Q: The target is a Fis family transcriptional regulator from Caballeronia.

Target sequence: MPVSKNRKKRASSSCATHRHKKQLYLPMSRTDVDEISLQFRLDFECIRQGRGDRRAALNMTSIALLVEFLTEAGYGGLSIELLRSVQERLSELLDHGVTTNEWKCSGTLVDELNEVVNEYDRQLRETRLQAIVAATQRLEKLIASTPDKLTSLRRICARL

Starting minibinder: MSKKDKKKIIKFARKNKISLGKGFAVVLNYLIQLRLEGIDVDIDEFLEILDKSPDDYKEFYKALSKAKSNEEIRKLFEEYKKKVK

This is the structural model for those sequences.
Amino acid sequence: MPVSKNRKKRASSSCATHRHKKQLYLPMSRTDVDEISLQFRLDFECIRQGRGDRRAALNMTSIALLVEFLTEAGYGGLSIELLRSVQERLSELLDHGVTTNEWKCSGTLVDELNEVVNEYDRQLRETRLQAIVAATQRLEKLIASTPDKLTSLRRICARL
Amino acid sequence: MSKKDKKKIIKFARKNKISLGKGFAVVLNYLIQLRLEGIDVDIDEFLEILDKSPDDYKEFYKALSKAKSNEEIRKLFEEYKKKVK
């Protein structure tokens, strides 16, 4: 049974759709970004404290790829060298974790992820929503086109 | 992602009183997480699960985060999918 109590009286889907289309040309609101950022920063804090798990590692991997895609699109300042180093270390972490169920990050990877997380936060606040969606869609398409077995970050990046 | 999928995400955001940005981020991030776990996800089925449990997309994701194996993740997804039928 759909939850109808959340429906506003006299709400028009045409009016709401028009307002949402205008949002694509602006960055996300501070409130939205704060909420999204809290989620991935909590995941990163778990990693920093040595309590990271598979989900946190996958989330950080997605973020590292999104940061690269946004940087390639002109919305970032991290060096290619740093982004490649992070991706390589994350690929090694994912391969190790799948095999051993060990998800602890090295101190070097933690330091690099801190820079990536801060960059993603900045990108979300400063970049038009349309570009954020495009980068996210690019990642979704790459993952969807990969065989349905476990996929390392390195294999995904090589297809770029 | 198709134009139909984008319209479904827009409707999801409106129904749940969240911004379009949050709607896209929530749906795409969860979809990406599931696919990285190796789960073949139909976006229509995923959105229907979220729609039928509007306060519970965090509960579904929380349940997924507790799963210890791909088999548990697949079982959990199938259980939630059946709840929307």
């Amino acid at each position: 049974m759909p939850v109808s109590k959340n429906r506003k009286k006299r709400a028009s889907s045409s009016c709401a759709t028009h307002r949402h289309k205008k949002q694509l040309y602006l960055p996300m609101s501070r409130t939205d970004v704060d909420e999204i950022s809290l989620q991935f920063r909590l995941d990163f804090e778990c990693i920093r404290q040595g309590r990271g798990d598979r989900r946190a590692a996958l989330n950080m991997t997605s973020i590292a790829l999104l940061v690269e895609f946004l940087t390639e699109a002109g919305y970032g300042g991290l060096s290619i060298e740093l982004l490649r180093s992070v991706q390589e270390r994350l690929s090694e972490l994912l391969d190790h974790g799948v095999t051993t169920n060990e998800w602890k990050c090295s101190g070097t990877l933690v330091d690099e992820l801190n820079e990536v997380v801060n960059e993603y936060d900045r990108q979300l606040r400063e970049t038009r929503l349309q570009a954020i969606v495009a980068a996210t869609q690019r990642l979704e398409k790459l993952i969807a086109s990969t065989p349905d077995k476990l996929t390392s970050l390195r294999r995904i990046c090589a297809r770029l | 992602m198709s134009k139909k999928d984008k319209k479904k995400i827009i409707k999801f955001a409106r129904k749940n009183k969240i911004s379009l940005g949050k709607g896209f981020a929530v749906v795409l991030n969860y979809l990406i997480q599931l696919r990285l776990e190796g789960i073949d996800v139909d976006i229509d089925e995923f959105l229907e699960i979220l729609d039928k449990s509007p306060d519970d997309y965090k509960e579904f994701y929380k349940a997924l985060s507790k799963a210890k194996s791909n088999e548990e993740i697949r079982k959990l997804f199938e259980e939630y999918k059946k709840k929307v039928k």

A: All structures and outcomes here come from comparing computed models of the complex, not from measurements.

Q: The first mutant has Leu36Phe and Ser65Gln. Binder Leu36, in helix 2, rests against target Ile143, and binder Ser65, in helix 4, against target Arg55. Is the pair predicted to make this a better binder?

A: Yes, it is, and the mutant becomes the incumbent. Phe36 keeps the contact with target Ile143 and also reaches target Leu58, while Gln65 only grazes target Gln39. The larger ring plausibly bridges two hydrophobic side chains, though the two mutations' effects can't be separated.

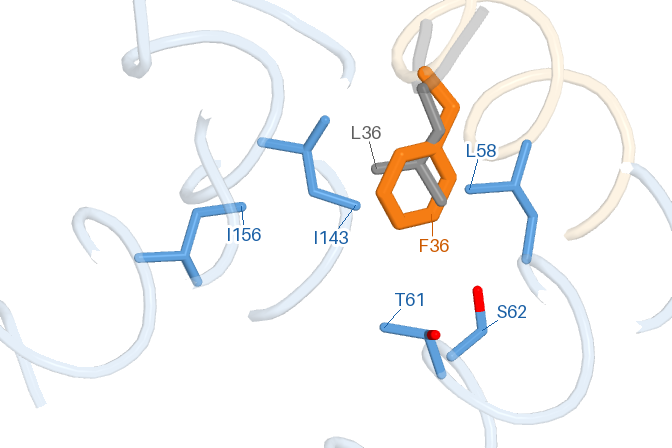
Leu36Phe, with the old side chain in gray, the new one in orange, and target residues including Leu58 and Ile143 in blue. Here and below, any dashes link polar atoms that lie close in one sampled model; the description keeps to bonds found in a majority of the models.

Q: Binder Ser2, in a loop, brushes target Gln137. Binder Arg35, in helix 2, lies against target Glu140, Ile143 and Ala144, forming a salt bridge with the glutamate. Do Ser2Asn and Arg35Tyr render the binder less effective in the prediction?

A: Yes, far less effective, so the incumbent stays. The mutant can't be placed reliably on the target. Losing the positive charge opposite target Glu140 is a likely cause, but Ser2Asn may contribute.

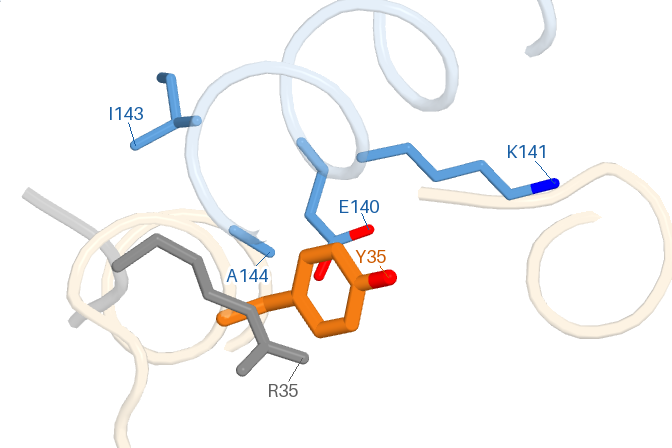
Arg35Tyr laid onto the incumbent's pose, beside target Glu140, Ile143 and Ala144.

Q: In helix 2, binder Leu20 nestles among target His20, Gln23, Leu24 and Leu129, with a backbone hydrogen bond to that glutamine. Binder Ile32 meets target Leu139 and Glu140. Will Leu20Phe and Ile32His let the modelled binder engage more strongly?

A: No, much less strongly, and no dependable arrangement emerges. Phenylalanine may crowd a site that fits leucine, and histidine puts a polar ring beside target Leu139. Either could be responsible.

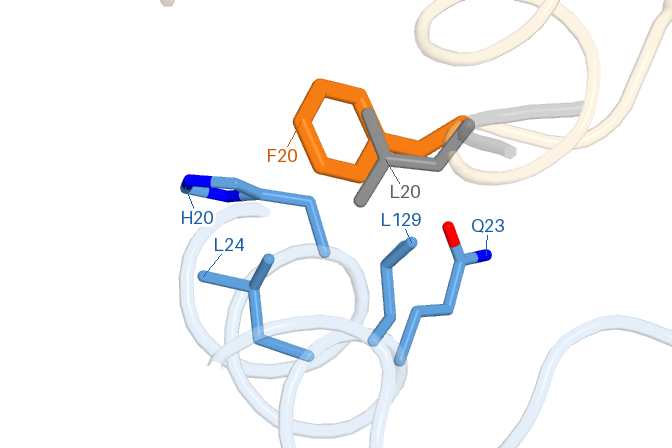
Leu20Phe among target His20, Gln23, Leu24 and Leu129.

Q: Binder Lys22, in helix 2, forms a salt bridge with target Glu35, and binder Phe36 spans target Leu58 and Ile143. Do Lys22Glu and Phe36Lys make for a better predicted binder?

A: No, a far worse one, whose position on the target is uncertain. Both mutations are chemically suspect: one sets a negative charge opposite another, and the other puts a charge into a hydrophobic contact.

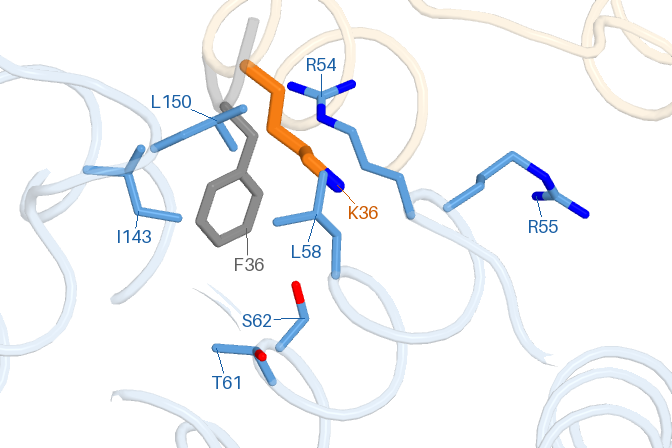
Phe36Lys overlaid on the incumbent's pose, with target residues including Arg54, Arg55, Leu58 and Ile143.

Q: Binder Ala13, in helix 1, skims target His20, and binder Arg35 pairs with target Glu140. Are Ala13Asp and Arg35Val expected to render the binder less effective?

A: Yes, far less effective, with no trustworthy model of the complex. Valine is short and uncharged, so it can't reproduce arginine's salt bridge. That may explain the loss, although the new aspartate could carry its own cost.

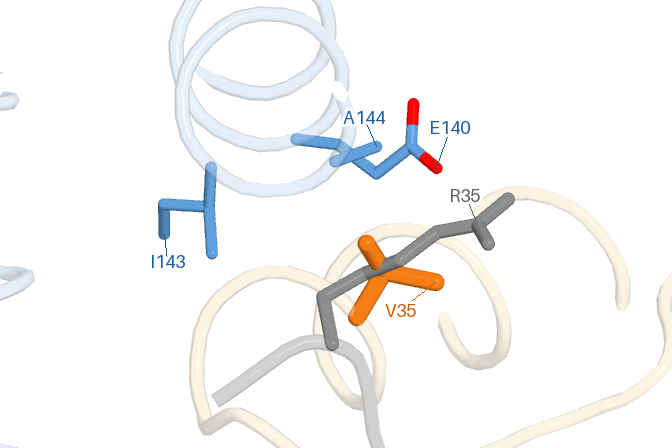
Arg35Val placed on the incumbent's pose, near target Glu140, Ile143 and Ala144.

Q: Binder Phe24, in helix 2, sits against target Leu24 and Val133, and binder Ile32 against target Leu139 and Glu140. Will Phe24Glu and Ile32Phe strengthen the computed engagement?

A: No, they weaken it greatly, and the binder finds no convincing placement. Glutamate probably suits the hydrophobic patch poorly, and phenylalanine may be too bulky at binder position 32.

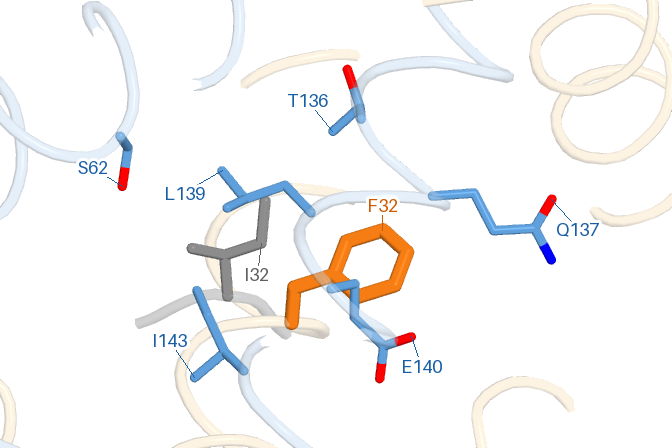
Ile32Phe superimposed on the incumbent's pose, with target residues including Thr136, Leu139 and Glu140.

Q: Phe36Ile alone replaces the binder ring that touches target Leu58 and Ile143. Does it make a better binder in the prediction?

A: No, a worse one, so Phe36 stays. Ile36 touches both of those residues and adds target Leu153, and binder Ala67 gains a backbone hydrogen bond to target Arg55. The contacts therefore don't explain the decline. Perhaps a flat ring fits this surface better than a branched side chain, which would also agree with the earlier gain when Leu36 is replaced.

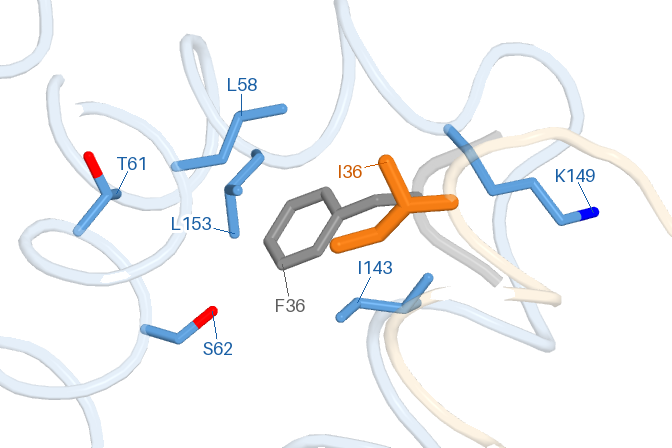
Phe36Ile with target residues including Leu58, Ile143 and Leu153.

Q: Neither binder Lys6, in helix 1, nor binder Tyr30, in helix 2, has a consistent target contact. Do Lys6Phe and Tyr30Ser render the modelled binder less effective?

A: No, far more effective, and both mutations pass into the new incumbent. Phe6 lies against target Lys21 and Leu24, while Ser30 still has no regular partner on the target. Binder Gln65 also gains a backbone hydrogen bond to target Arg55. The ring probably extends the hydrophobic contact around target Leu24, but a contribution from Tyr30Ser can't be excluded.

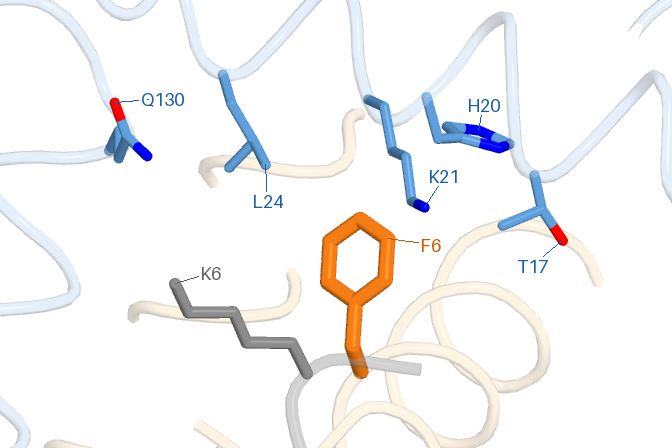
Lys6Phe with target residues including His20, Lys21 and Leu24.

Q: Binder Arg14, in helix 1, lightly touches target Ala16, Thr17 and His20, and binder Ile32 still meets target Leu139 and Glu140. Are Arg14Tyr and Ile32Met predicted to let the binder engage more strongly?

A: No, far less strongly, with no reliable binding geometry. Methionine is hydrophobic but longer and more flexible than isoleucine, so shape may matter at position 32. Arg14Tyr could also be to blame.

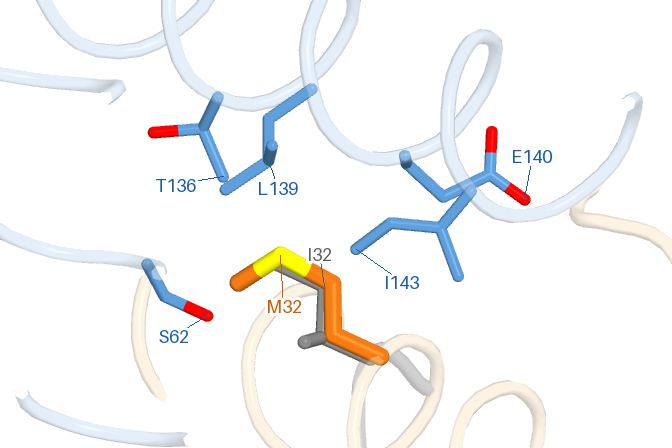
Ile32Met with target residues including Thr136, Leu139 and Glu140.

Q: What about Ile32Ser by itself, at that same contact with target Leu139 and Glu140? Does it make a better predicted binder?

A: No, a far worse one, and again its placement is unresolved. Here the loss belongs to position 32 alone. Small, polar serine presumably leaves the hydrophobic contact unfilled. The histidine, phenylalanine and methionine mutants are also consistent with a need for isoleucine's compact, nonpolar shape.

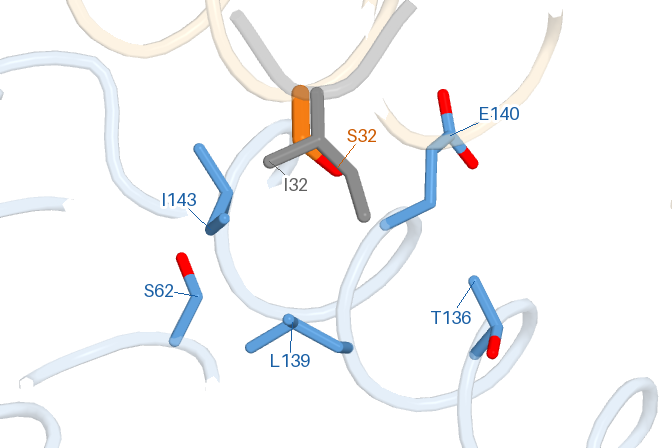
Ile32Ser with target residues including Leu139, Glu140 and Ile143.

Q: Binder Gly21, in helix 2, is just within reach of target Gln23, Met28 and Leu129, and binder Arg35 has its salt bridge to target Glu140. Do Gly21Tyr and Arg35Tyr render computed binding less effective?

A: Yes, far less effective, and no clear docking position remains. A tyrosine may not fit where glycine lets the chains approach closely. Arg35Tyr also appears in an earlier poor mutant, which adds to the suspicion against it without isolating it.

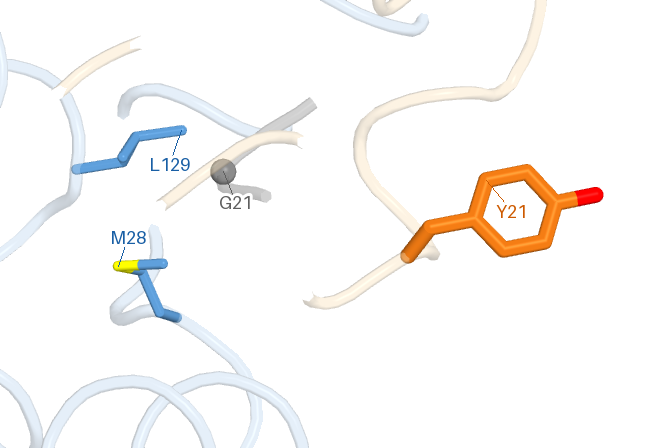
Gly21Tyr laid onto the incumbent's pose, beside target Met28 and Leu129.

Q: Binder Val26, in helix 2, makes no lasting contact with the target. Will Val26Ala let the binder engage more strongly in the model?

A: No, less strongly. Ala26 has no lasting contact either. Elsewhere, binder Lys22 comes against target Asp32, and binder Gln65 loses its backbone hydrogen bond to target Arg55. The effect seems indirect: valine may help hold the binder's helices in position.

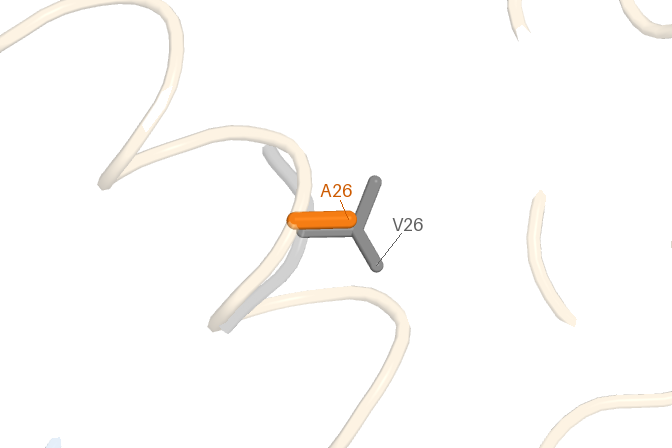
Val26Ala, with no target residue close enough to be drawn.

Q: Binder Gln33, also in helix 2, likewise lacks a stable partner on the target. Is Gln33Tyr expected to make a better binder?

A: Yes, it is, and this mutant becomes the incumbent. Tyr33 forms a hydrogen bond with target Arg55 and rests against both that arginine and target Leu58, although binder Phe6 loses contact with target Lys21. Tyrosine likely suits this mixed surface because it offers a ring for packing and a hydroxyl for hydrogen bonding.

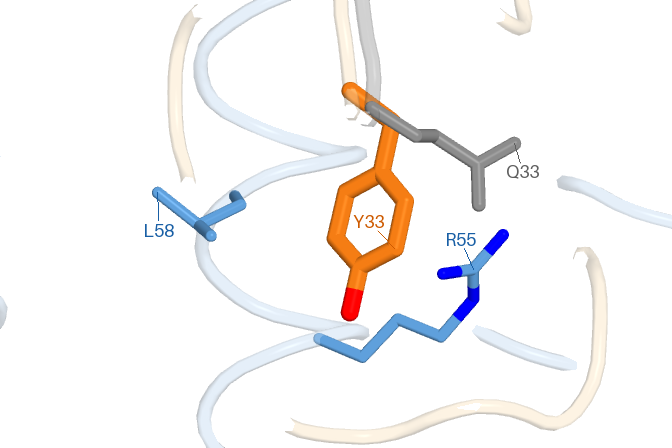
Gln33Tyr beside target Arg55 and Leu58.

Q: Binder Asn29, in helix 2, grazes target Thr136. Binder Arg35 lies along target Glu140, Ile143 and Ala144, with its salt bridge intact. Do Asn29Thr and Arg35Met render the binder less effective in the prediction?

A: Yes, far less effective. Met35 touches the same target residues but forms no salt bridge, and Thr29 has no persistent contact. Binder Phe6 gains target Val133, while binder Lys68 loses its salt bridge to target Asp53. This suggests that packing at position 35 can't substitute for charge, though Asn29Thr may share the blame.

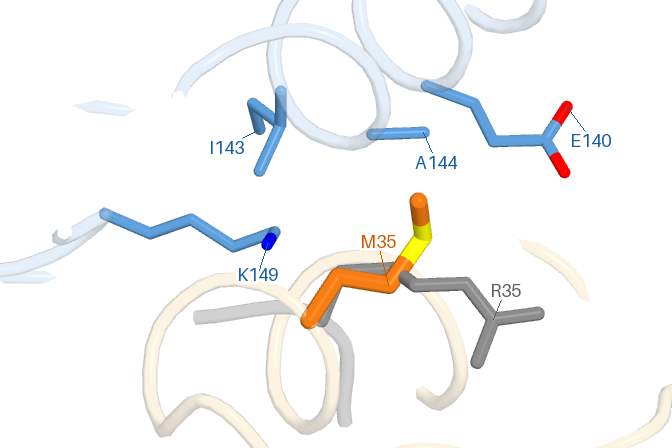
Arg35Met with target Glu140, Ile143, Ala144 and Lys149.

Q: Binder Gln65 has a backbone hydrogen bond to target Arg55, while binder Ile73, in helix 5, has no regular target contact. Will Gln65Met and Ile73Gly let the modelled binder engage more strongly?

A: No, much less strongly. Met65 leans on target Arg55 without the hydrogen bond. Binder Asn70 gains a hydrogen bond to target Arg54, but binder Ala25 parts from target Ile36, and binder Lys68 loses its salt bridge to target Asp53. Glycine may loosen helix 5 and shift the interface, though neither mutation is tested alone.

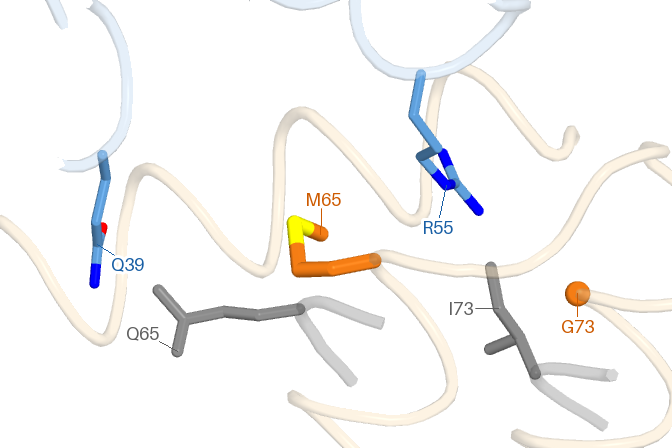
Gln65Met and Ile73Gly, with target Gln39 and Arg55.

Q: Binder Lys22 pairs with target Glu35, and binder Leu31, in helix 2, only brushes target Glu140. Do Lys22Ala and Leu31Lys make a better predicted binder?

A: No, a far worse one, without a credible bound arrangement. Alanine removes the salt bridge, and lysine at position 31 may disturb the binder's own packing. A new positive charge near target Glu140 does not rescue the pair.

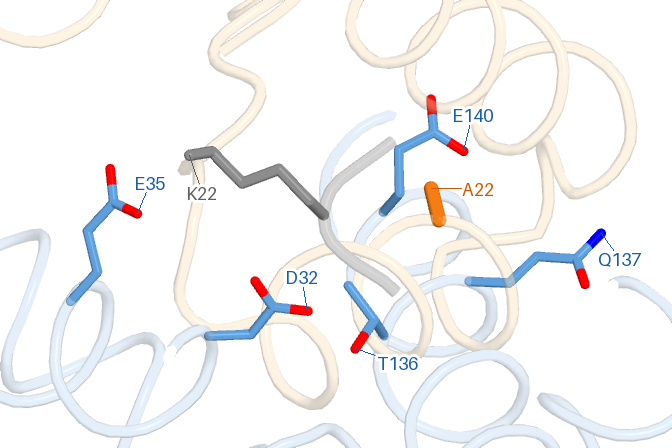
Lys22Ala overlaid on the incumbent's pose, with target residues including Asp32 and Glu35.

Q: Which design comes out best overall?

A: The incumbent carrying Lys6Phe, Tyr30Ser, Gln33Tyr, Leu36Phe and Ser65Gln. It is predicted to bind far better than the starting design, and its interface is modelled with confidence.

Its sequence: MSKKDFKKIIKFARKNKISLGKGFAVVLNSLIYLRFEGIDVDIDEFLEILDKSPDDYKEFYKALQKAKSNEEIRKLFEEYKKKVK

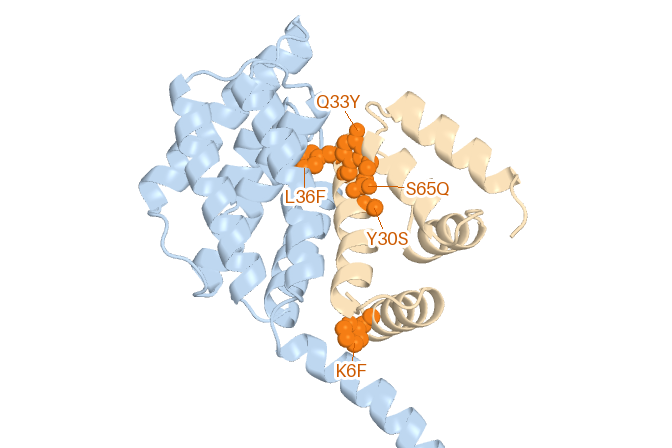
The whole final complex, with the target in pale blue, the binder in pale orange, and side chains that differ from the start as orange spheres.

Q: What does this target want from a binder?

A: The predictions favor a hydrophobic face on binder helix 2, with Leu20 against target Leu24 and Leu129, Phe24 against target Val133, Leu28 against target Thr136, and Ile32 against target Leu139. They also favor aromatic rings: binder Tyr33 at target Arg55 and Leu58, binder Phe36 at target Leu58 and Ile143, and probably binder Phe6 at target Leu24. Single mutations support Ile32, Tyr33 and Phe36, while the other preferences rest on paired mutations or contacts alone.

Around that face, the best model matches charges: binder Lys22 with target Glu35, binder Arg35 with target Glu140, binder Glu37 with target Arg54, and binder Lys68 with target Asp53. The predictions argue against replacing Ile32, giving up the positive charges at binder positions 22 and 35, or putting charges into the hydrophobic face. They also suggest caution in adding bulk at binder positions 20 and 21, and in trimming binder Val26 or Ile73, which may support the interface from within the fold.